# Editing a nanobody against a Pyrobaculum ArsR-family regulator

Target, an ArsR-family transcriptional regulator from Pyrobaculum (possibly one domain of it): MARAKSATSLSDPRRAEILKLIEENGPLTQSQIAKAMGMTWGQVQWHLYVLERDRKVRRVVKDGVTYYVSANASIDLLLE

Starting nanobody: QVQLVESGGALVQPGGSLRLSCAASGFSLRFFDTRWYRQAPGKEREWVAGMKGRSESTSYEDSVKGRFTISRDDARNTVYLQMNSLKPEDTAVYYCNVDYKRDYWGQGTQVTVSS

Folding the sequences together gives this model.
Amino acid sequence: MARAKSATSLSDPRRAEILKLIEENGPLTQSQIAKAMGMTWGQVQWHLYVLERDRKVRRVVKDGVTYYVSANASIDLLLE
Amino acid sequence: QVQLVESGGALVQPGGSLRLSCAASGFSLRFFDTRWYRQAPGKEREWVAGMKGRSESTSYEDSVKGRFTISRDDARNTVYLQMNSLKPEDTAVYYCNVDYKRDYWGQGTQVTVSS
């Protein structure tokens, strides 16, 4: 259903690097991603929207704070 | 778990060289700013050198420029400080610092430059 879109979504080198950042260092907030990537909050927002739409990342809310994790991340680690 | 472990500190003669290592675990260094600090007995901790994560641009405190080089091996997740032309005033505990989610510090490694 959405697998072809996943390949397209990772053709952008900056978006692919955001995914790697999250995979290697998550959970991360949008602001932490922006700082690590040297991008504006709004630039990151668009990339995260695309990655989430294509099921490469997920949002998790803990104590009112939204974090991004890779789609394959263990939920148990996020709730600790 | 985030951990930084420094190594490579030793006793050397003036004019000698050392290479310090800071091995990181629990996150990948290449996206985050890394810094070396040092603290001599009775003095405040001072910044020595820094490397930006993605851009890899480096900066140095004036007294070490041309003598010290910061570098990073992404495959080993390790940052280094190559110290050449060492002087007695370089004697200090050297600390690795990373600005990841917050500041993380290693335990330090002792460098002593003495004749």
């Amino acid at each position: 259903m959405a697998r072809a879109k996943s390949a397209t979504s990772l053709s952008d080198p900056r978006r692919a690097e955001i995914l790697k950042l999250i995979e290697e260092n998550g959970p991360l907030t949008q602001s932490q991603i922006a700082k690590a990537m040297g991008m504006t909050w709004g630039q990151v927002q668009w990339h995260l929207y695309v990655l989430e739409r294509d099921r490469k990342v997920r949002r998790v809310v803990k104590d009112g704070v939204t974090y991004y994790v890779s789609a394959n991340a263990s939920i148990d680690l996020l709730l600790e | 778990q985030v951990q930084l472990v420094e190594s490579g500190g030793a006793l050397v003669q003036p004019g000698g060289s050392l290479r310090l290592s800071c091995a990181a675990s629990g996150f990948s260094l290449r996206f985050f700013d890394t810094r070396w600090y040092r603290q001599a007995p009775g003095k405040e901790r001072e910044w020595v050198a820094g490397m930006k994560g993605r851009s890899e641009s480096t900066s140095y405190e004036d007294s070490v420029k041309g003598r010290f080089t910061i570098s990073r091996d992404d495959a080993r997740n390790t940052v280094y400080l190559q110290m050449n032309s060492l002087k007695p005033e370089d004697t200090a505990v050297y600390y690795c610092n990373v600005d990841y989610k917050r500041d993380y510090w290693g335990q330090g490694t002792q460098v002593t430059v003495s004749s």

The site comprises the target's helical residues E17, K20, L21, E24, N25, Q32, K35, A36 and M37, and its loop residues G26, P27 and L28. The nanobody, numbered sequentially rather than by an antibody scheme, reaches it with all three binding loops: CDR1, CDR2 and CDR3.

Every structure and outcome here is a computed prediction, and no binding was measured. Each design is built on the running best, initially the starting nanobody, and compared with it.

## R54N/Y100D

The predicted effect of R54N/Y100D on binding is a reduction. In CDR2, R54 rests on target M37 and hydrogen-bonds to its backbone, while Y100 in CDR3 does the same with target N25. Both replacements are shorter and may not reach, but the model cannot place this variant reliably. The pair is dropped.

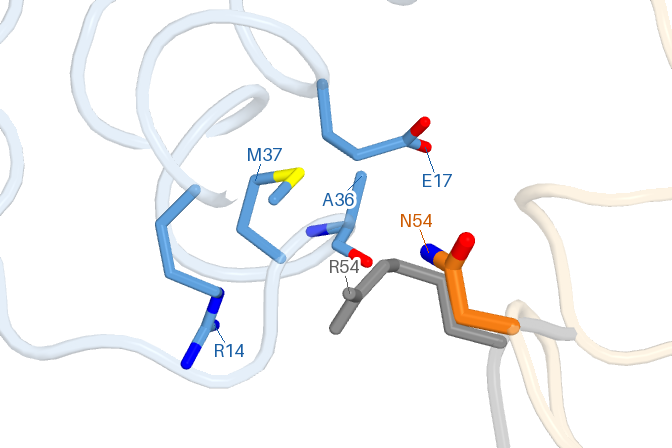
R54N, overlaid on the earlier pose near target E17 and M37, with the old side chain gray, the new one orange and target residues blue. These views use one predicted model apiece and draw its polar contacts as dashes; some don't hold up in repeat predictions, and the text doesn't count them.

## F32S

With F32S in place, the target is predicted to be engaged less well. The CDR1 ring of F32 lies against target L21, N25 and A36. No dependable pose emerges for serine, which is probably too small and polar to cover this largely nonpolar patch. F32 stays.

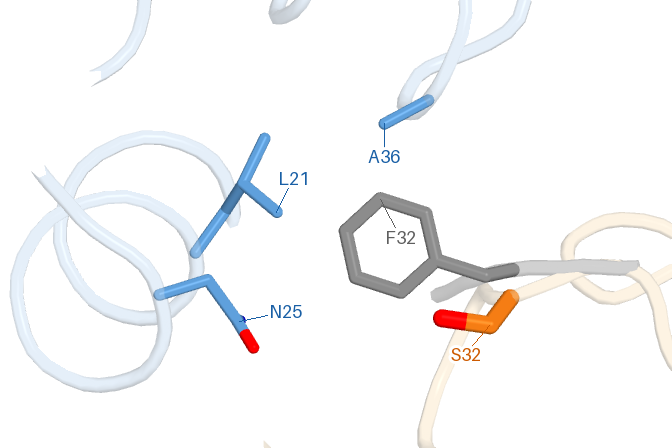
F32S, overlaid on the earlier pose, with target L21, N25 and A36.

## S28T

Per the model, S28T probably boosts affinity. Like serine, threonine at this CDR1 position hydrogen-bonds to target E24 and N25, rests against E24 and bonds to N25 through its backbone. Nearby, binder F31 gains contact with target E17. Threonine keeps the hydroxyl and adds a branching methyl, which may steady the loop. This becomes the running best.

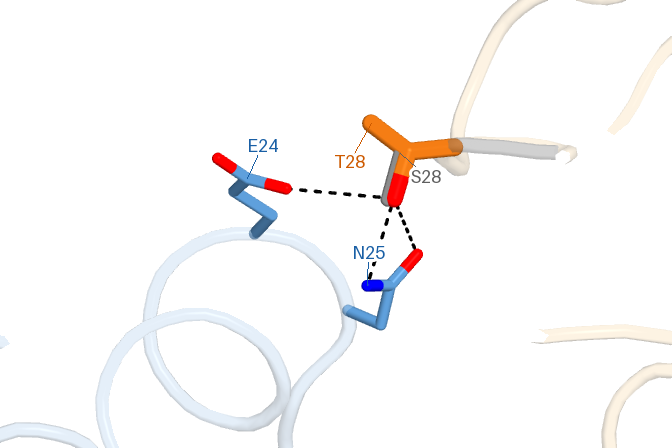
S28T beside target E24 and N25.

## F27H/K101Y

Judged against the running best, F27H/K101Y brings a large predicted reduction in binding. F27 in CDR1 only grazes target E24 and N25. K101 in CDR3 does more, hydrogen-bonding to the backbone of target P27 and lying along L28 and Q32. A rigid tyrosine may not follow lysine's path, though with two edits and no trustworthy pose the cause stays open. Neither is kept.

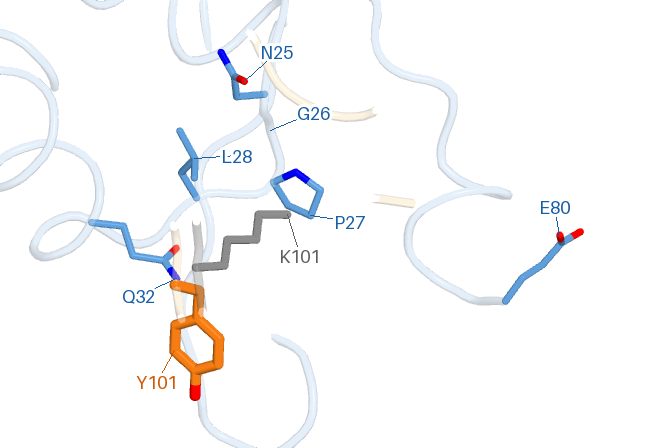
K101Y near target P27, L28 and Q32.

## F27H/R54L/R102N

With F27H/R54L/R102N, modelled engagement is worse. H27 brushes the target as phenylalanine did, and CDR3 position 102 has no lasting contact before or after. L54 still rests on target M37 but has no side-chain donor for the backbone hydrogen bond. Binder T28 also loses its packing on target E24, and binder F31 its contact with target E17. These losses plausibly explain the decline, and the set is dropped.

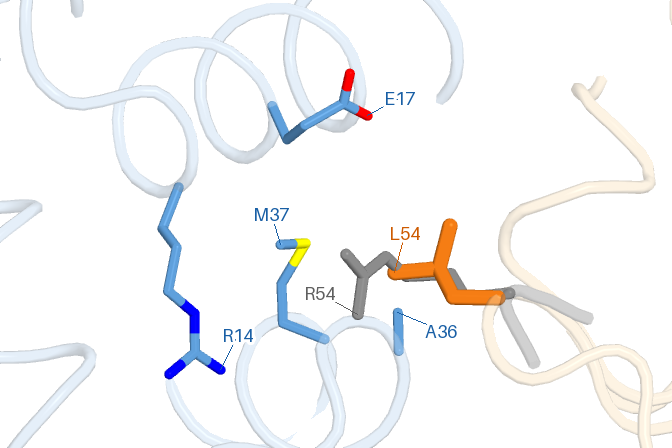
R54L near target E17, A36 and M37.

## Y100K

The model suggests that Y100K lowers affinity sharply. Tyrosine lies against target N25 and hydrogen-bonds to its backbone, whereas the lysine variant has no reliable placement. A flexible, charged chain is probably a poor substitute for a flat ring here. Y100 stays.

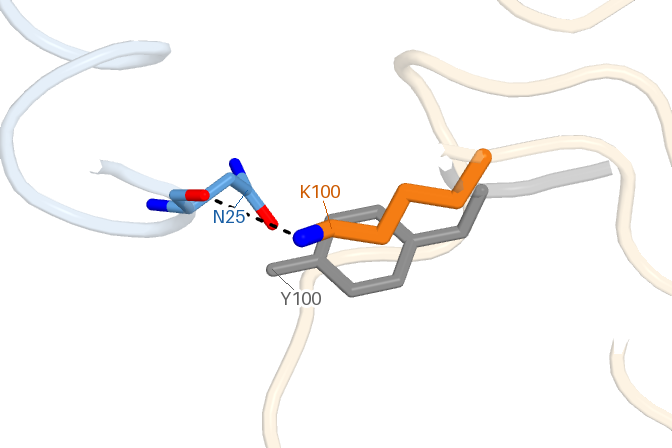
Y100K beside target N25.

## R30H/F32V/D99E

The computed effect of R30H/F32V/D99E is a large reduction in binding. R30 in CDR1 forms a salt bridge with target E17, although it sits near the like charge of target K20. D99 in CDR3 pairs with target K35, and binder F32 covers target L21, N25 and A36. The edits remove a charge, lengthen an acid and shrink a hydrophobe all at once. With the pose uncertain, none can be singled out, and all are discarded.

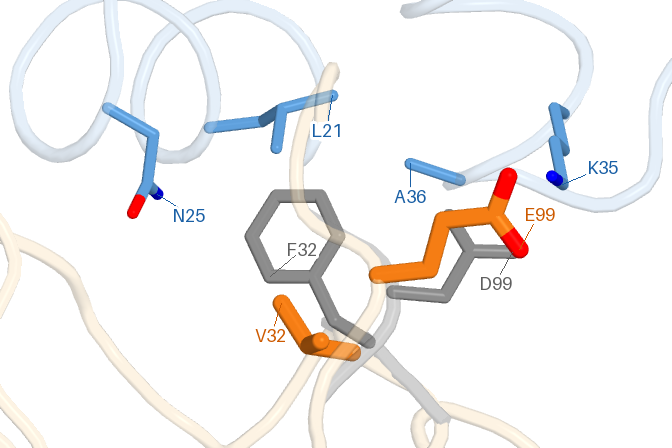
D99E and F32V, overlaid on the earlier pose, with target L21, N25, K35 and A36.

## F31N

With F31N, the target is expected to be engaged far less well. F31 in CDR1 nestles among target E17, K20, L21 and M37, where even the charged residues offer nonpolar stems. Asparagine is small and polar, so it likely cannot fill this space, and no convincing pose results. F31 stays.

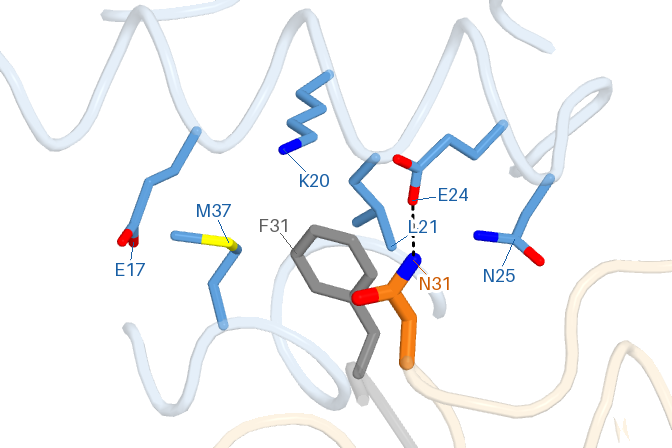
F31N among target E17, K20, L21 and M37.

## T28S/K101P

According to the model, T28S/K101P probably lowers affinity. S28 keeps its contacts with target E24 but loses the side-chain hydrogen bond to N25. P101 gives up target P27 and L28, touching Q32 and bonding to it through the backbone. Binder Y100 shifts from target N25 to Q32, and binder F31 loses target E17. Proline may reshape CDR3, but reversing S28T could also contribute. The pair is dropped.

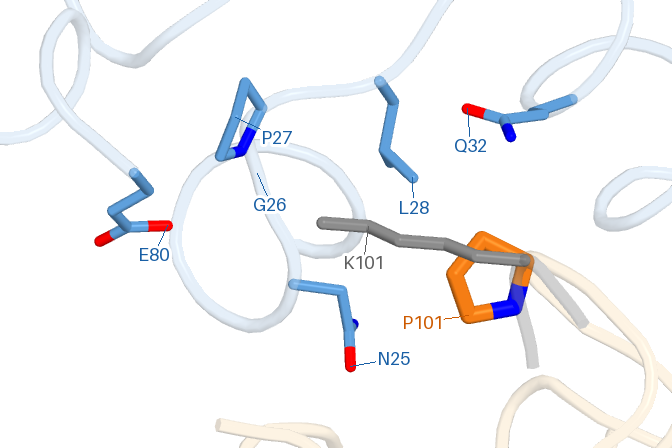
K101P near target P27, L28 and Q32.

## F31M

The predicted effect of F31M is a steep drop in binding. Methionine is hydrophobic, yet the model finds no secure pose to replace the ring's contacts with target E17, K20, L21 and M37. This suggests that the position needs phenylalanine's flat, rigid shape as well as its nonpolar character. The edit is discarded.

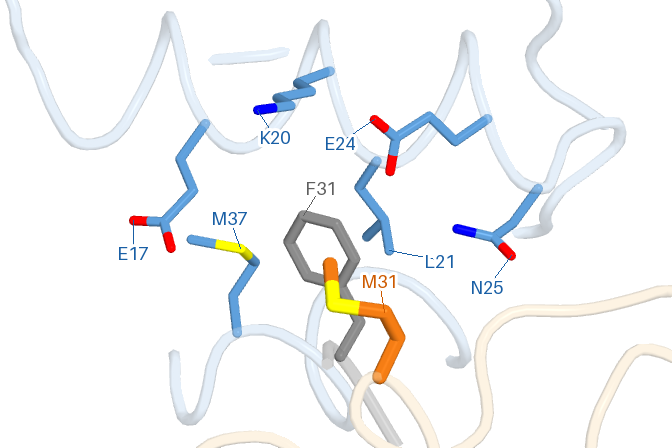
F31M among target E17, K20, L21 and M37.

## T28G/R30K

With T28G/R30K, predicted engagement is far worse. Glycine removes the hydroxyl that bonds to target E24 and N25, and may loosen CDR1. Lysine preserves the charge that R30 offers target E17. The glycine is thus the likelier cause, but the pose is unresolved and the edits are not separated. Neither is kept.

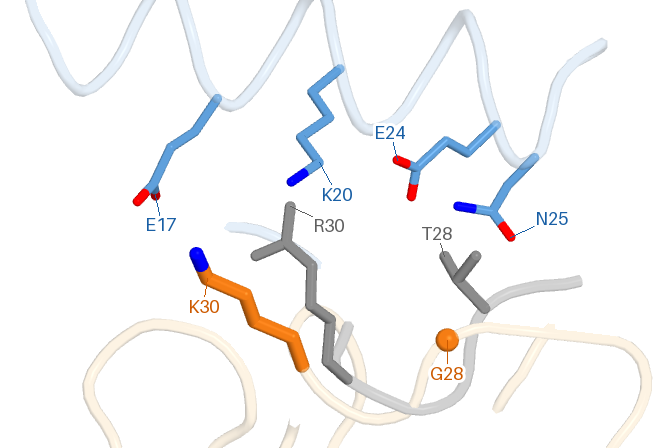
T28G and R30K with target E17, K20, E24 and N25.

## Y100S/R102K/Y104K

Per the model, Y100S/R102K/Y104K probably lowers affinity greatly. Of these CDR3 residues, R102 has no stable contact and Y104 only skims target E80, while Y100 lies against target N25. Losing that ring would fit the Y100K result, although the variant lacks a reliable pose and the other edits may matter. The set is dropped.

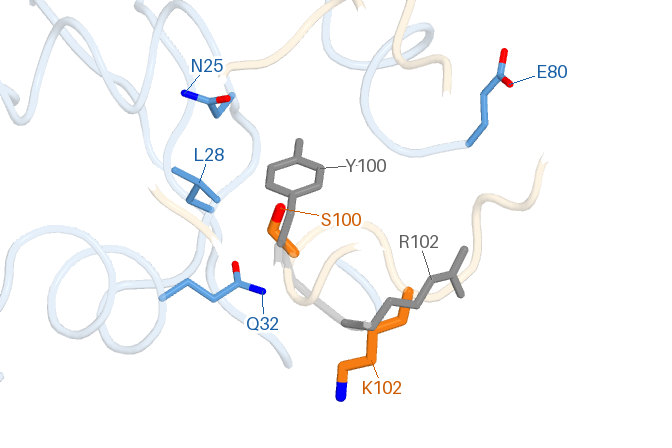
Y100S and R102K with target N25, L28, Q32 and E80.

## F27Y/F31W/R54I

The modelled effect of F27Y/F31W/R54I is a large reduction in binding. F27 is peripheral, but tryptophan may be too bulky for the space F31 occupies beside target L21. Isoleucine also cannot supply R54's hydrogen bond to the backbone of target M37. No clear pose is available to weigh these explanations, and none of the edits is kept.

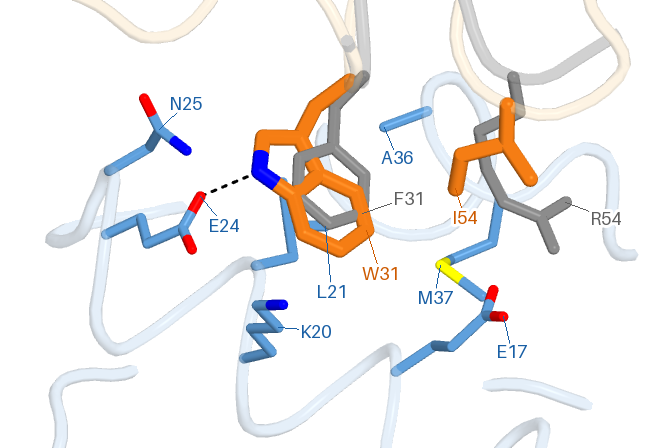
F31W and R54I near target E17, K20, L21 and M37.

## T28S/S55D

With T28S/S55D, the target is predicted to be engaged less well. The first edit undoes the favorable threonine beside target E24 and N25. The second adds negative charge at a CDR2 position that has no regular contact. The reversal alone could account for the loss, but the placement is too uncertain to judge the aspartate. Both are dropped.

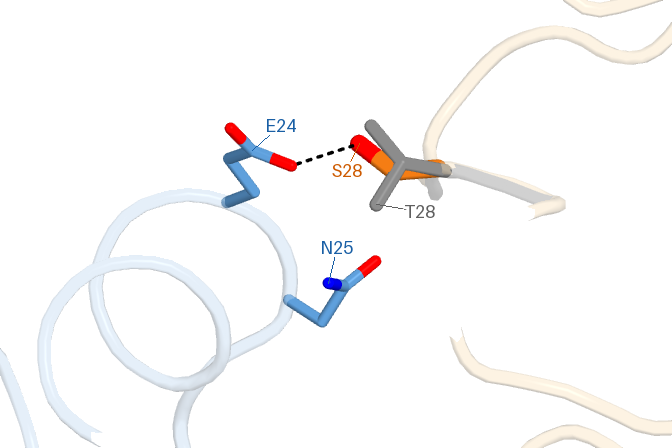
T28S beside target E24 and N25.

## F31R

The model indicates that F31R lowers affinity markedly. Arginine might pair with target E17, but it would also put positive charge beside target K20 and the nonpolar L21 and M37. No credible pose appears. As with asparagine and methionine, the likely problem is the loss of a well-fitted ring. F31 stays.

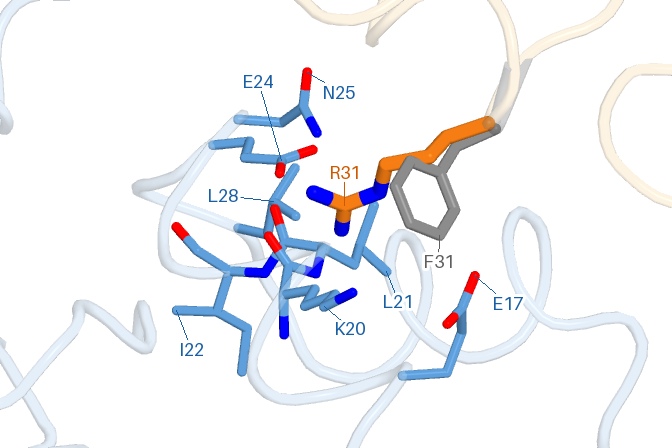
F31R, overlaid on the earlier pose, near target E17, K20, L21 and E24.

## F27H/R54K/K101T

The computed effect of F27H/R54K/K101T on binding is a reduction. H27 only grazes target N25. K54 still rests on target M37 and trades the backbone hydrogen bond for a salt bridge with target E17. The short T101 keeps target Q32 but loses P27 and L28, while binder F31 loses target K20. The new salt bridge apparently does not offset these losses, and the set is dropped.

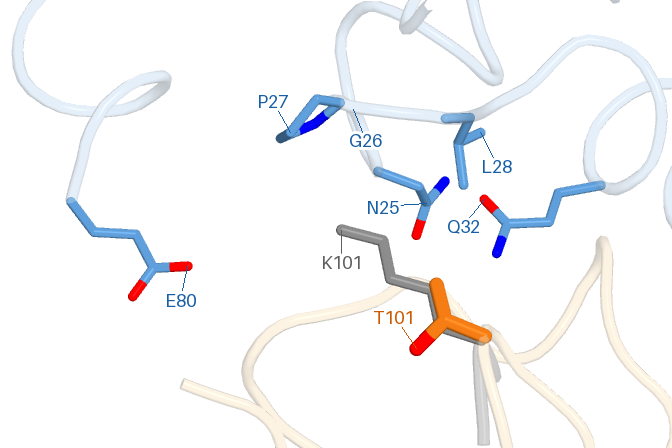
K101T near target P27, L28 and Q32.

## T34S/Y100F

With T34S/Y100F, the target is predicted to be engaged better. CDR1 position 34 makes no sustained contact as either residue. F100 still lies against target N25 but, lacking a hydroxyl, loses the backbone hydrogen bond. That bond therefore seems dispensable so long as the ring remains. The contacts do not explain the gain, and neither edit can take sole credit. Both enter the running best.

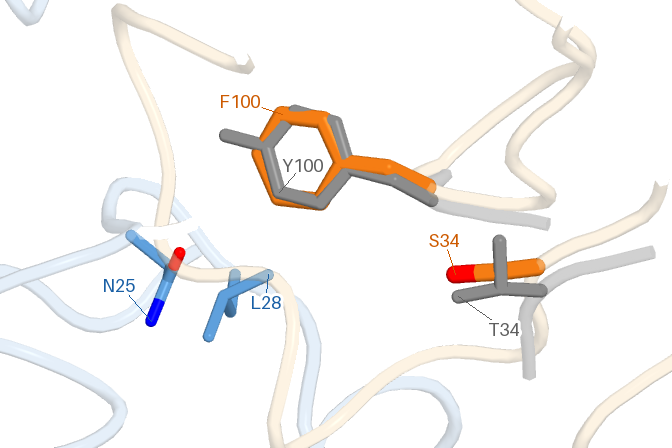
Y100F and T34S with target N25 and L28.

## S55A

Per the model, S55A probably leaves affinity about the same. Neither serine nor alanine at this CDR2 position holds a contact with the target, so the hydroxyl appears to contribute little. The running best keeps S55.

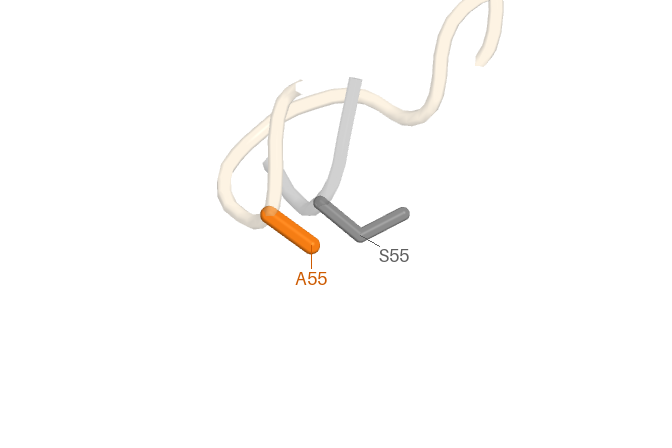
S55A, with no target residue close enough to be drawn.

## R30H/S55A/E56G

The predicted effect of R30H/S55A/E56G on binding is an improvement. In the running best, R30 forms salt bridges with target E17 and E24, whereas H30 merely brushes E17. Binder R54 now gains a salt bridge with target E17, although CDR2 positions 55 and 56 remain out of steady contact.

Removing R30 may free that glutamate for R54, and removing binder E56 may relieve a competing negative charge or let CDR2 adjust. S55A alone is neutral, but the other two edits are not separated. All three are carried forward.

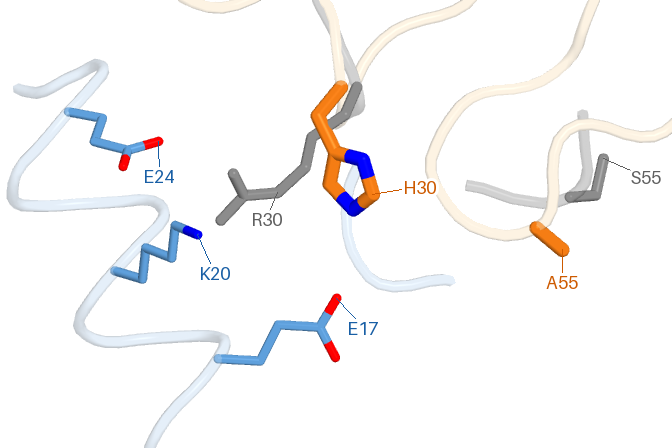
R30H and S55A with target E17, K20 and E24.

## The resulting nanobody

The overall best carries S28T, R30H, T34S, S55A, E56G and Y100F: QVQLVESGGALVQPGGSLRLSCAASGFTLHFFDSRWYRQAPGKEREWVAGMKGRAGSTSYEDSVKGRFTISRDDARNTVYLQMNSLKPEDTAVYYCNVDFKRDYWGQGTQVTVSS

It is predicted to bind far better than the starting nanobody, with moderate confidence in the modelled interface.

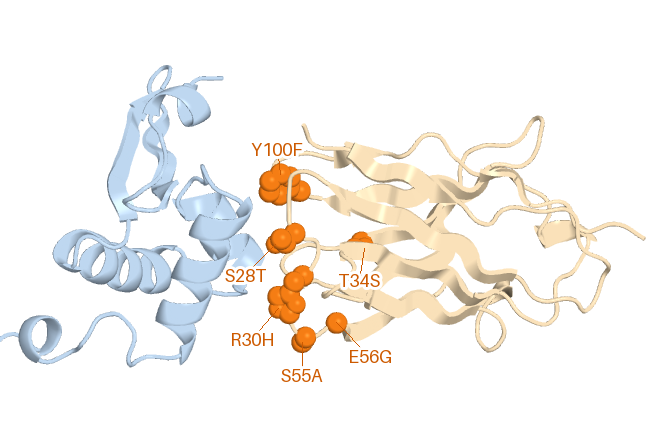
The final complex, with the target pale blue, the binder pale orange and side chains that differ from the start as orange spheres.

## What this target wants from a binder

The predictions favor a core of two phenylalanines in CDR1: F31 against target E17, L21 and M37, and F32 against target L21, N25 and A36. Position 31 looks especially strict, since polar, charged and flexible hydrophobic replacements each fare far worse on their own. At binder position 28, threonine is preferred over serine for bonding to target E24 and N25. Position 100 appears to need an aromatic ring against target N25, with no requirement for a hydroxyl.

Around that core, the favored design keeps three charged residues. Binder R54 reaches both target E17 and the backbone of M37, binder D99 pairs with target K35, and binder K101 runs along target L28 to the backbone of P27. Every design replacing one of them scores lower, but always alongside other edits, so this evidence is weaker.

The predictions argue against replacing the ring at binder position 31, shrinking the one at 32, or putting charge at 100. Positions 30, 34, 55 and 56 leave more room for change, and a salt bridge or hydrogen bond can be given up when the core packing survives.